Fitting a nanobody to a Sphingobium HTH cro/C1-type domain-containing protein

The surface this nanobody covers is a patch of helices and loops, where acidic and basic side chains lie among leucines and prolines. It belongs to the target, an HTH cro/C1-type domain-containing protein from Sphingobium.

Target sequence: MTRLVKSAADSDGVDDADDQELRACISFILEIIDGRKLTLRALSLACGINKSRLGRILHRNPLQRRAPQLTEIHRIFRALGISLIEASVNVEARLCEEPEHRPLFKLLARFYVDLPRSIMQAIKEIHGVDGSFFKEEWSQSLTAGVTKKMMDTVLSMLARRNSFMEL

Starting nanobody: QVQLVESGGGLVQPGGSLRLSCAASGFTFSLAEMNWYRQVPGQGLEWVTSITRLGNAYYADSVKGRFTVSRDNPKSTVSLQMNSLKPEDTGVYYCMADREYRGAKLHWGQGTQVTVSS

Predicted starting complex, target first:
Amino acid sequence: MTRLVKSAADSDGVDDADDQELRACISFILEIIDGRKLTLRALSLACGINKSRLGRILHRNPLQRRAPQLTEIHRIFRALGISLIEASVNVEARLCEEPEHRPLFKLLARFYVDLPRSIMQAIKEIHGVDGSFFKEEWSQSLTAGVTKKMMDTVLSMLARRNSFMEL
Amino acid sequence: QVQLVESGGGLVQPGGSLRLSCAASGFTFSLAEMNWYRQVPGQGLEWVTSITRLGNAYYADSVKGRFTVSRDNPKSTVSLQMNSLKPEDTGVYYCMADREYRGAKLHWGQGTQVTVSS
């Protein structure tokens, strides 16, 4: 009895690998709601999804959650002030097998939100330059530069913290 | 290599108390949402409680005010304090871990029997 019921329970809400990604997305939303102490009523008003439907989408029992539509997810993130890029990086962080990397993914999410704004502001300071001056093939070089900056910072921290003189 | 092992079940009179424990291993416990479900004979699984990785607890209406869930991240355990037990609480209690990583399935313990009877 117990083994058969457990097998049936295992198949009810979790047969589909896509459900894991959706659960991570909903978990991220719920964590934001908890941290901001938002009520379902307040979120319902902000995103335009009725409270009963929203309660089924965001149910605390993961096996009773109803699948949201993509437009409903977009409305929720818009109401929370979270860009789709930030949401995507945070969901990937939750899906990472190495949870010790979650702080790195939070940094990257902030970086991806801030970087376009910073670049657009800097362009305003350069006379006669717009987005057409920028080349897609620069991506690898820029990535290498950011990676090096991050690693140099970490290595500097390790050297000071350990009082270890470089070899 | 993921393991969840429930303990603390038994026979108790109506109005009594029991404390269930679930020992976890093989994953990063502090980052998992932990849940209790129960199987009542002849019915499907019933959700009892959830506790988030940040320690926020949520309860089914049928147990609210009588049951308290808690977690001890250093010891990788989740506990369920069950007070004012009723015959309707009789069932097999399962601990479930929802690990948030790609390819992970929900993980279930073997269950522990709780019987509330005179």
């Amino acid at each position: 009895m117990t083994r058969l019921v457990k097998s049936a329970a295992d198949s009810d809400g979790v047969d589909d690998a896509d459900d894991q990604e959706l659960r991570a997305c909903i978990s991220f939303i719920l964590e934001i709601i908890d941290g901001r102490k938002l009520t379902l009523r307040a979120l319902s008003l902000a995103c335009g999804i009725n409270k009963s439907r929203l309660g089924r989408i965001l149910h605390r029992n993961p096996l009773q959650r109803r699948a949201p539509q993509l437009t409903e997810i977009h409305r929720i993130f818009r109401a929370l002030g979270i860009s789709l890029i930030e949401a995507s990086v945070n969901v990937e962080a939750r899906l990472c097998e190495e949870p010790e990397h979650r702080p790195l993914f939070k940094l990257l999410a902030r970086f991806y939100v801030d970087l376009p704004r910073s670049i657009m502001q800097a362009i305003k300071e350069i006379h006669g330059v717009d987005g057409s001056f920028f080349k897609e093939e620069w991506s690898q070089s820029l990535t290498a530069g950011v990676t090096k900056k991050m690693m140099d910072t970490v290595l500097s921290m390790l050297a000071r913290r350990n009082s270890f003189m470089e070899l | 290599q993921v393991q969840l092992v429930e303990s603390g079940g038994g026979l108790v009179q109506p109005g009594g108390s029991l404390r269930l424990s679930c020992a976890a291993s093989g994953f990063t416990f502090s980052l998992a949402e932990m849940n209790w479900y129960r199987q009542v004979p002849g019915q499907g699984l019933e959700w009892v409680t959830s506790i988030t990785r940040l320690g926020n607890a949520y309860y089914a209406d049928s147990v609210k005010g009588r049951f308290t869930v808690s977690r001890d991240n250093p010891k990788s355990t989740v506990s369920l304090q069950m007070n004012s037990l009723k015959p309707e609480d009789t069932g097999v209690y399962y601990c479930m871990a929802d690990r948030e990583y790609r390819g992970a399935k929900l993980h279930w313990g073997q269950g522990t029997q709780v019987t509330v009877s005179s």

All structures and outcomes here are computed predictions, untested by experiment. Residues are numbered sequentially along each chain, not by an antibody scheme. Each trial makes its swaps in the running best, which at first is the starting nanobody.

1. Would R53→S be a gain or a loss for binding to the target? Prediction: a large loss. In CDR2, binder R53 forms a salt bridge with target E31, despite lying near the positive charges of target R94 and R102. With serine, the binder cannot be placed reliably, which suggests that the bridge is worth more than any relief from repulsion.

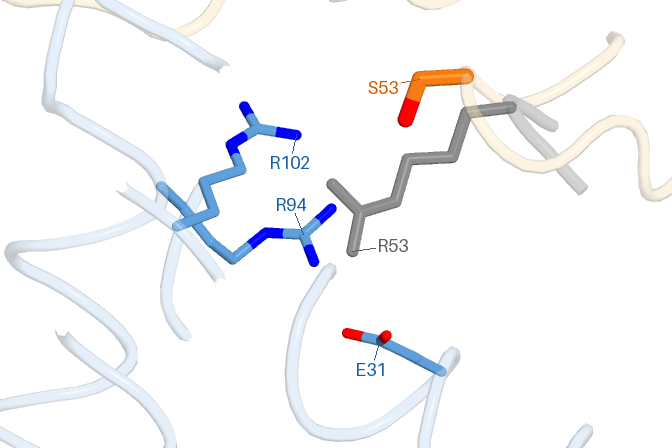
R53→S, with the old side chain in gray, the new one in orange, and target E31, R94 and R102 in blue. The close-ups each come from a single predicted structure, whose polar contacts are dashed; only those that persist from model to model count as bonds in the text.

2. How would binding shift if the binder took on R102→S? Prediction: it would likely weaken greatly. This CDR3 arginine makes salt bridges with target E21 and E92, and its backbone hydrogen-bonds to that of target L95. No dependable complex emerges with serine, plausibly because a short, neutral side chain cannot engage those glutamates.

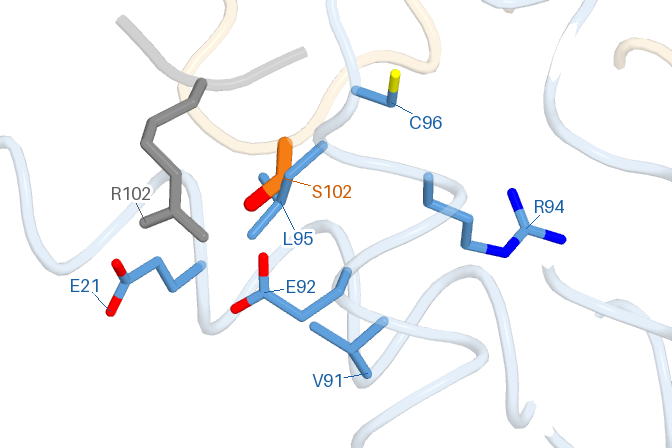
R102→S, overlaid on the earlier pose, near target E21, E92 and L95.

3. Does combining E33→I, Y58→D, G103→Y and A104→Y reduce the binder's affinity? Prediction: yes, sharply. Beforehand, binder E33 in CDR1 grazes target R60, while binder Y58 in CDR2 rests on that arginine and hydrogen-bonds to target D34. CDR3 residues G103 and A104 make backbone hydrogen bonds to target Q20. The variant's placement is uncertain, and no single swap can be blamed.

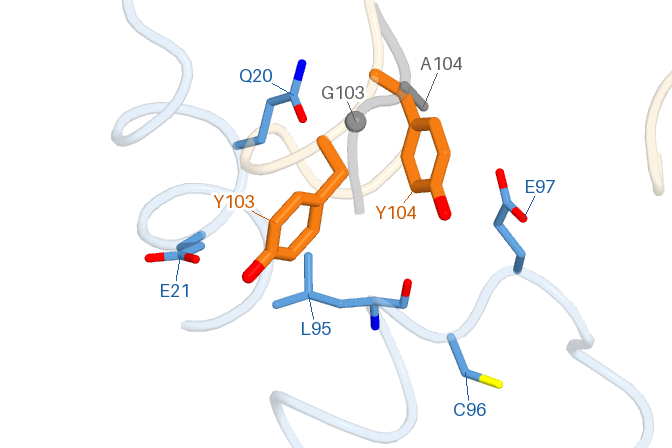
A104→Y and G103→Y, overlaid on the earlier pose, near target Q20, E21 and L95.

4. Does the D98→M variant represent an improvement in binding? Prediction: yes, an improvement. In CDR3, binder D98 forms a salt bridge with target R23, whereas methionine packs against target R23 and P62. Its flexible, nonpolar chain may suit the proline ring and the arginine's carbon stem better than a charge does. M98 joins the running best.

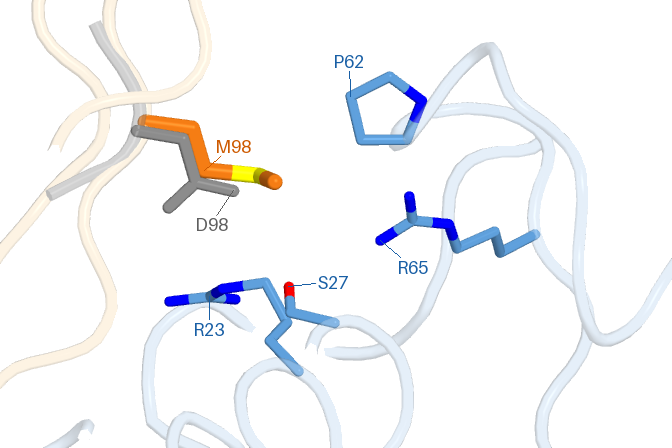
D98→M among target R23, S27, P62 and R65.

5. Would G103→F be a gain or a loss for binding? Prediction: a large loss. This CDR3 position keeps its backbone hydrogen bond to target Q20, so the contacts do not explain the result. Perhaps the loop needs glycine's small size or backbone freedom.

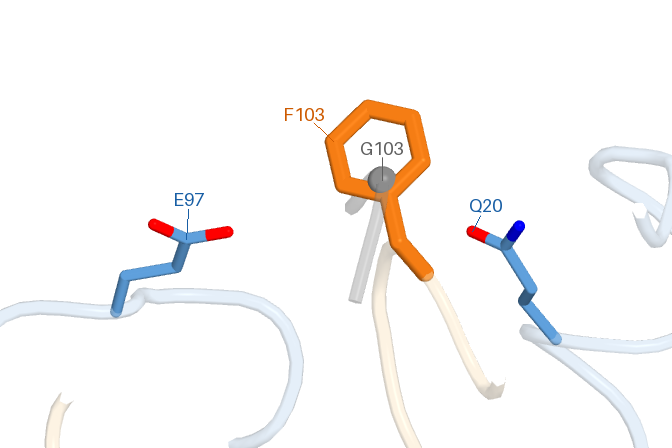
G103→F beside target Q20 and E97.

6. How would binding shift with A104→H? Prediction: it would probably stay about the same. Binder A104 makes a backbone hydrogen bond to target Q20, while histidine only brushes target Q20 and R23. That bond appears dispensable, but histidine brings no clear benefit, and the running best keeps alanine.

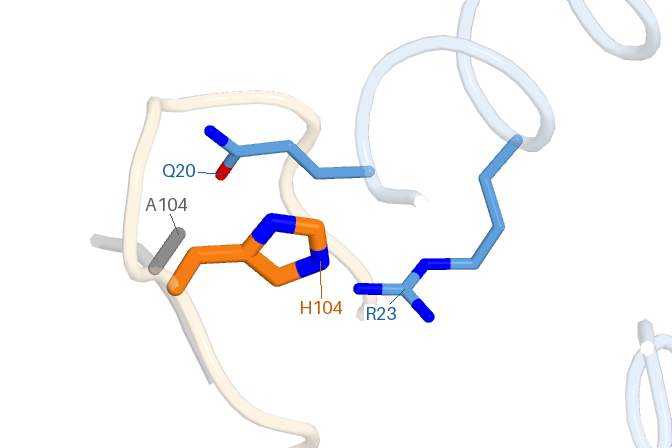
A104→H beside target Q20 and R23.

7. Do L31→Y, N35→K, Y101→R and G103→I together reduce affinity? Prediction: yes, greatly. In the running best, CDR1 residues L31 and N35 lie against target P99 and P62, respectively. In CDR3, Y101 rests on target L95 and E97, and the backbone of binder G103 bonds to target Q20. The variant has no trustworthy placement. Losing the glycine may contribute, as trial 5 suggests, but the effects cannot be separated.

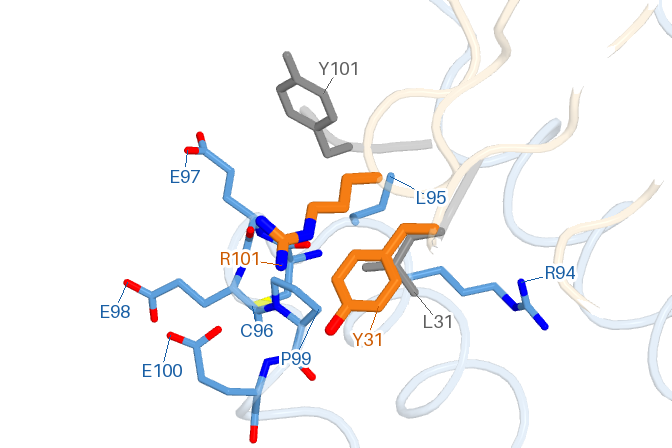
Y101→R and L31→Y, overlaid on the earlier pose, near target L95, E97 and P99.

8. Is the variant with S50→F, Y101→D, R102→Y and L106→I an improvement in binding? Prediction: no, a large regression. Before the swaps, S50 in CDR2 hydrogen-bonds to the backbone of target R60. Binder Y101 and R102 both lean on target L95, the arginine also pairs with target E21 and E92, and binder L106 skims target L63. No reliable complex is found afterward. Removing the arginine is a plausible cause, given trial 2, though any of the swaps may contribute.

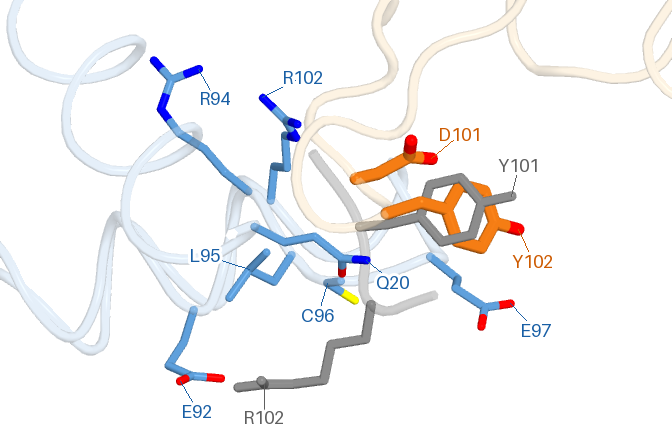
R102→Y and Y101→D, overlaid on the earlier pose, near target E92, L95 and E97.

9. Would R53→K be a gain or a loss for binding? Prediction: a large loss. Lysine keeps the positive charge that pairs with target E31, yet the binder's position becomes uncertain, as it does with serine. Charge alone seems insufficient, and arginine's longer reach and flat, hydrogen-bonding tip may be what this site needs.

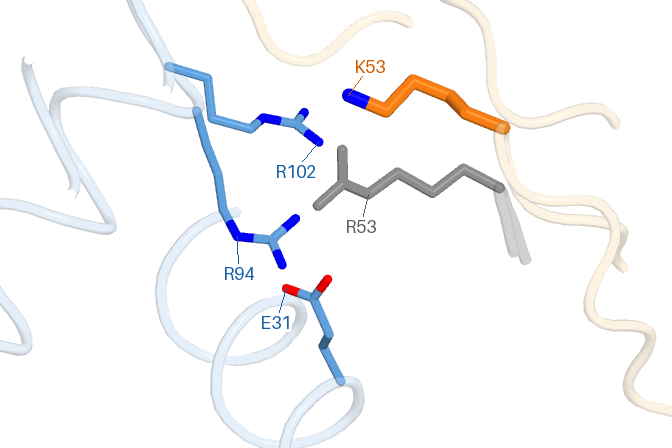
R53→K near target E31, R94 and R102.

10. How would binding shift if the binder took on E100→Y? Prediction: it would probably strengthen. This CDR3 glutamate sits against target R23 and A24 and hydrogen-bonds to target S27. Tyrosine instead packs across target R23, S27 and R94. An aromatic ring offers arginines a broad face to lie against, which may explain the gain. Y100 joins M98 in the running best.

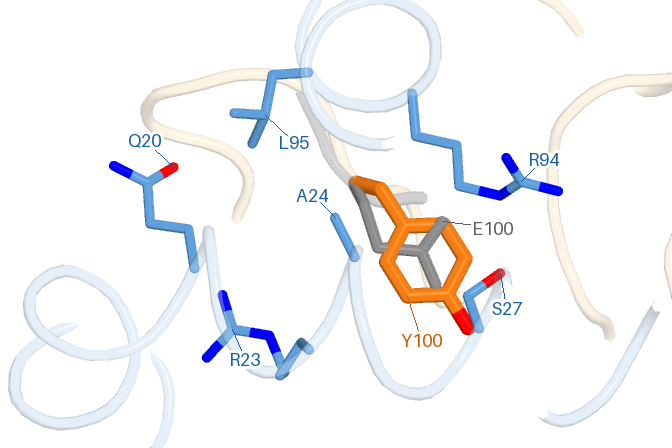
E100→Y among target R23, A24, S27 and R94.

11. Does Y58→D on its own reduce affinity? Prediction: yes, sharply. Binder Y58 hydrogen-bonds to target D34 and R60 and packs against the latter. Aspartate stays against that arginine and forms a salt bridge with it, but loses the bond to target D34. Removing the ring and putting a negative charge near that acid probably cost more than the bridge returns. New packing of binder L45 on target V5, and binder L54 on target E31, does not compensate.

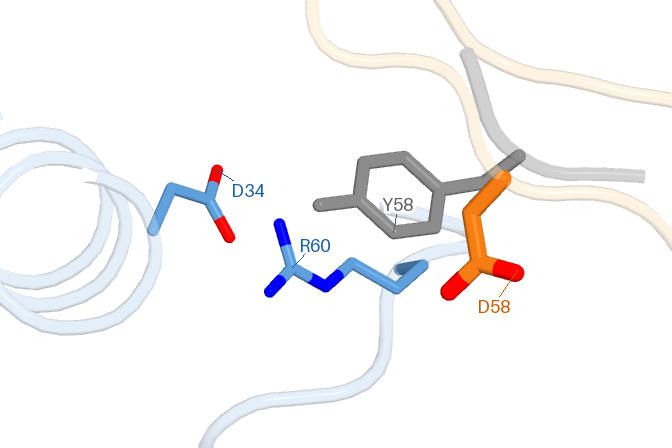
Y58→D beside target D34 and R60.

12. Does the T52→S variant improve binding? Prediction: no, binding is neither clearly better nor worse. In CDR2, binder T52 makes only glancing contact with target D34 and R60, and serine makes no lasting contact. Threonine's extra methyl group seems to matter little. The running best keeps T52.

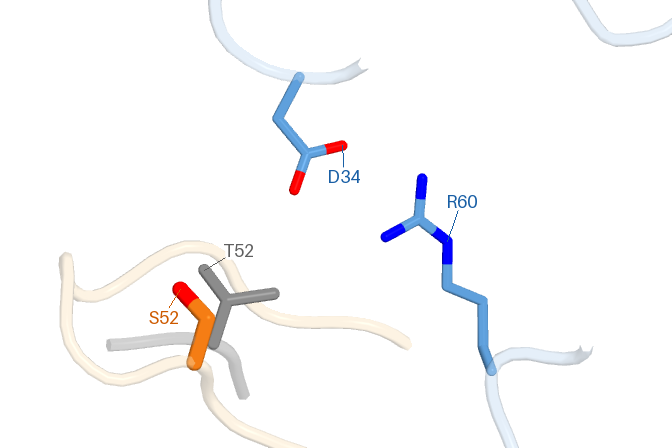
T52→S near target D34 and R60.

13. Would T28→Y, L54→G, N56→Y and L106→P together be a gain or a loss for binding? Prediction: a gain. Y28 in CDR1 and Y56 in CDR2 pack on target P99 and D34, respectively, like the residues they replace but perhaps more broadly. Binder position 54 has no steady contact before or after, and binder P106 gives up a faint touch on target L63. Elsewhere, binder R53 gains a salt bridge with target E97, and binder Y100 a hydrogen bond to target R65. Binder L31 leaves target P99, and binder Y101 leaves target E97. No swap can be credited alone, and all four enter the running best.

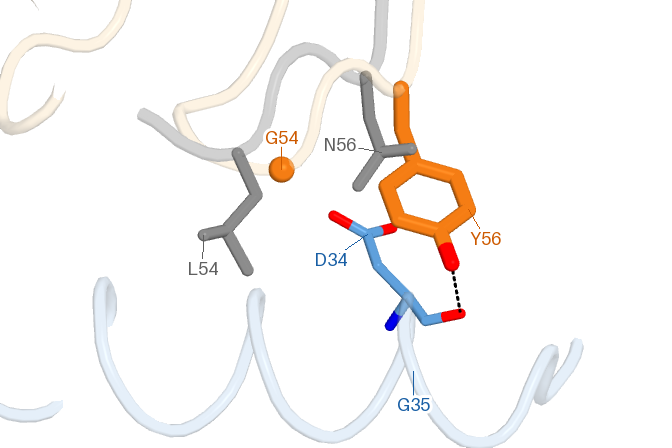
N56→Y and L54→G near target D34 and G35.

14. How would binding shift with T52→S in this new running best? Prediction: it would probably not shift appreciably. Threonine lightly touches target D34 and R60, and serine touches only the aspartate. The position again looks peripheral, and binder T52 stays.

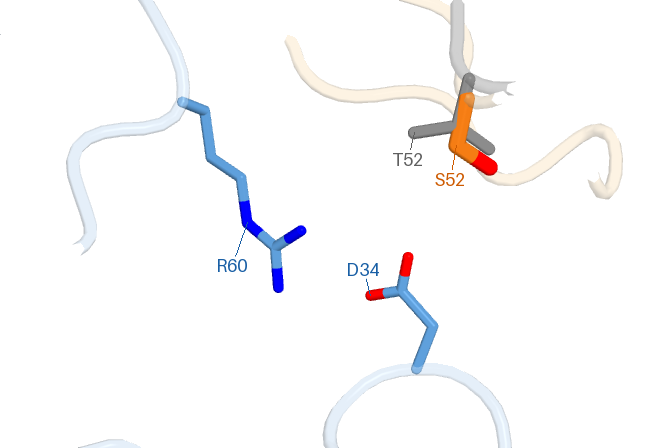
T52→S beside target D34 and R60.

15. Does E33→D reduce the binder's affinity? Prediction: no, it leaves it about as is. Binder E33 now forms a salt bridge with target R65, whereas the shorter aspartate merely grazes target S27. Binder Y100 also loses its bond to target R65. New packing of binder Q39 on target T2, and binder Y101 on target E97, may offset these losses. The running best keeps E33.

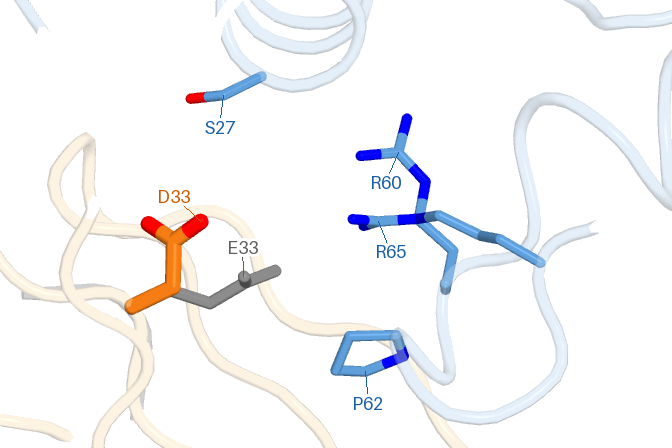
E33→D among target S27, R60, P62 and R65.

16. Is the A104→V variant an improvement in binding? Prediction: no, a regression. Both residues scarcely reach target Q20, so local contacts offer no explanation. Farther away, binder L45 loses target L4, while binder L31 and Y101 pick up target P99 and C96, respectively. Since the larger histidine is tolerated in trial 6, valine's branching near the backbone is a likelier problem than its size. Alanine stays.

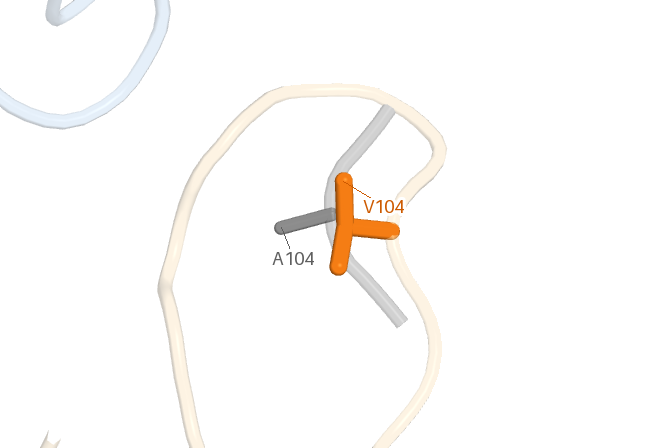
A104→V, with no target residue close enough to be drawn.

The best design overall carries T28→Y, L54→G, N56→Y, D98→M, E100→Y and L106→P. It is predicted to bind far better than the start, with moderate confidence in the modelled interface.

Final sequence: QVQLVESGGGLVQPGGSLRLSCAASGFYFSLAEMNWYRQVPGQGLEWVTSITRGGYAYYADSVKGRFTVSRDNPKSTVSLQMNSLKPEDTGVYYCMAMRYYRGAKPHWGQGTQVTVSS

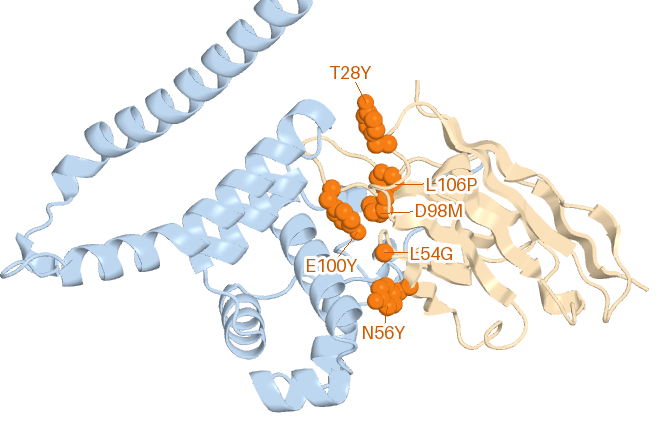
The final complex, with the target in pale blue, the binder in pale orange, and side chains that differ from the start as orange spheres.

For this target, the predictions favor arginine at binder position 53, facing target E31 and E97, and at binder position 102, facing target E21 and E92. They favor tyrosine at 58, against target D34 and R60, and glycine at 103, beside target Q20. Near target R23 and P62, they prefer uncharged packing side chains, methionine at 98 and tyrosine at 100, to acids. Binder Y28, G54, Y56 and P106 are supported only as a set. Framework residues Y37, L45, W47 and W108 cover target L4, R60, N61 and L63, though no trial tests them.

The predictions argue against serine in place of either arginine, lysine at 53, aspartate at 58, phenylalanine at 103 and valine at 104. On this charged surface, they favor a side chain whose shape fits as well as its charge.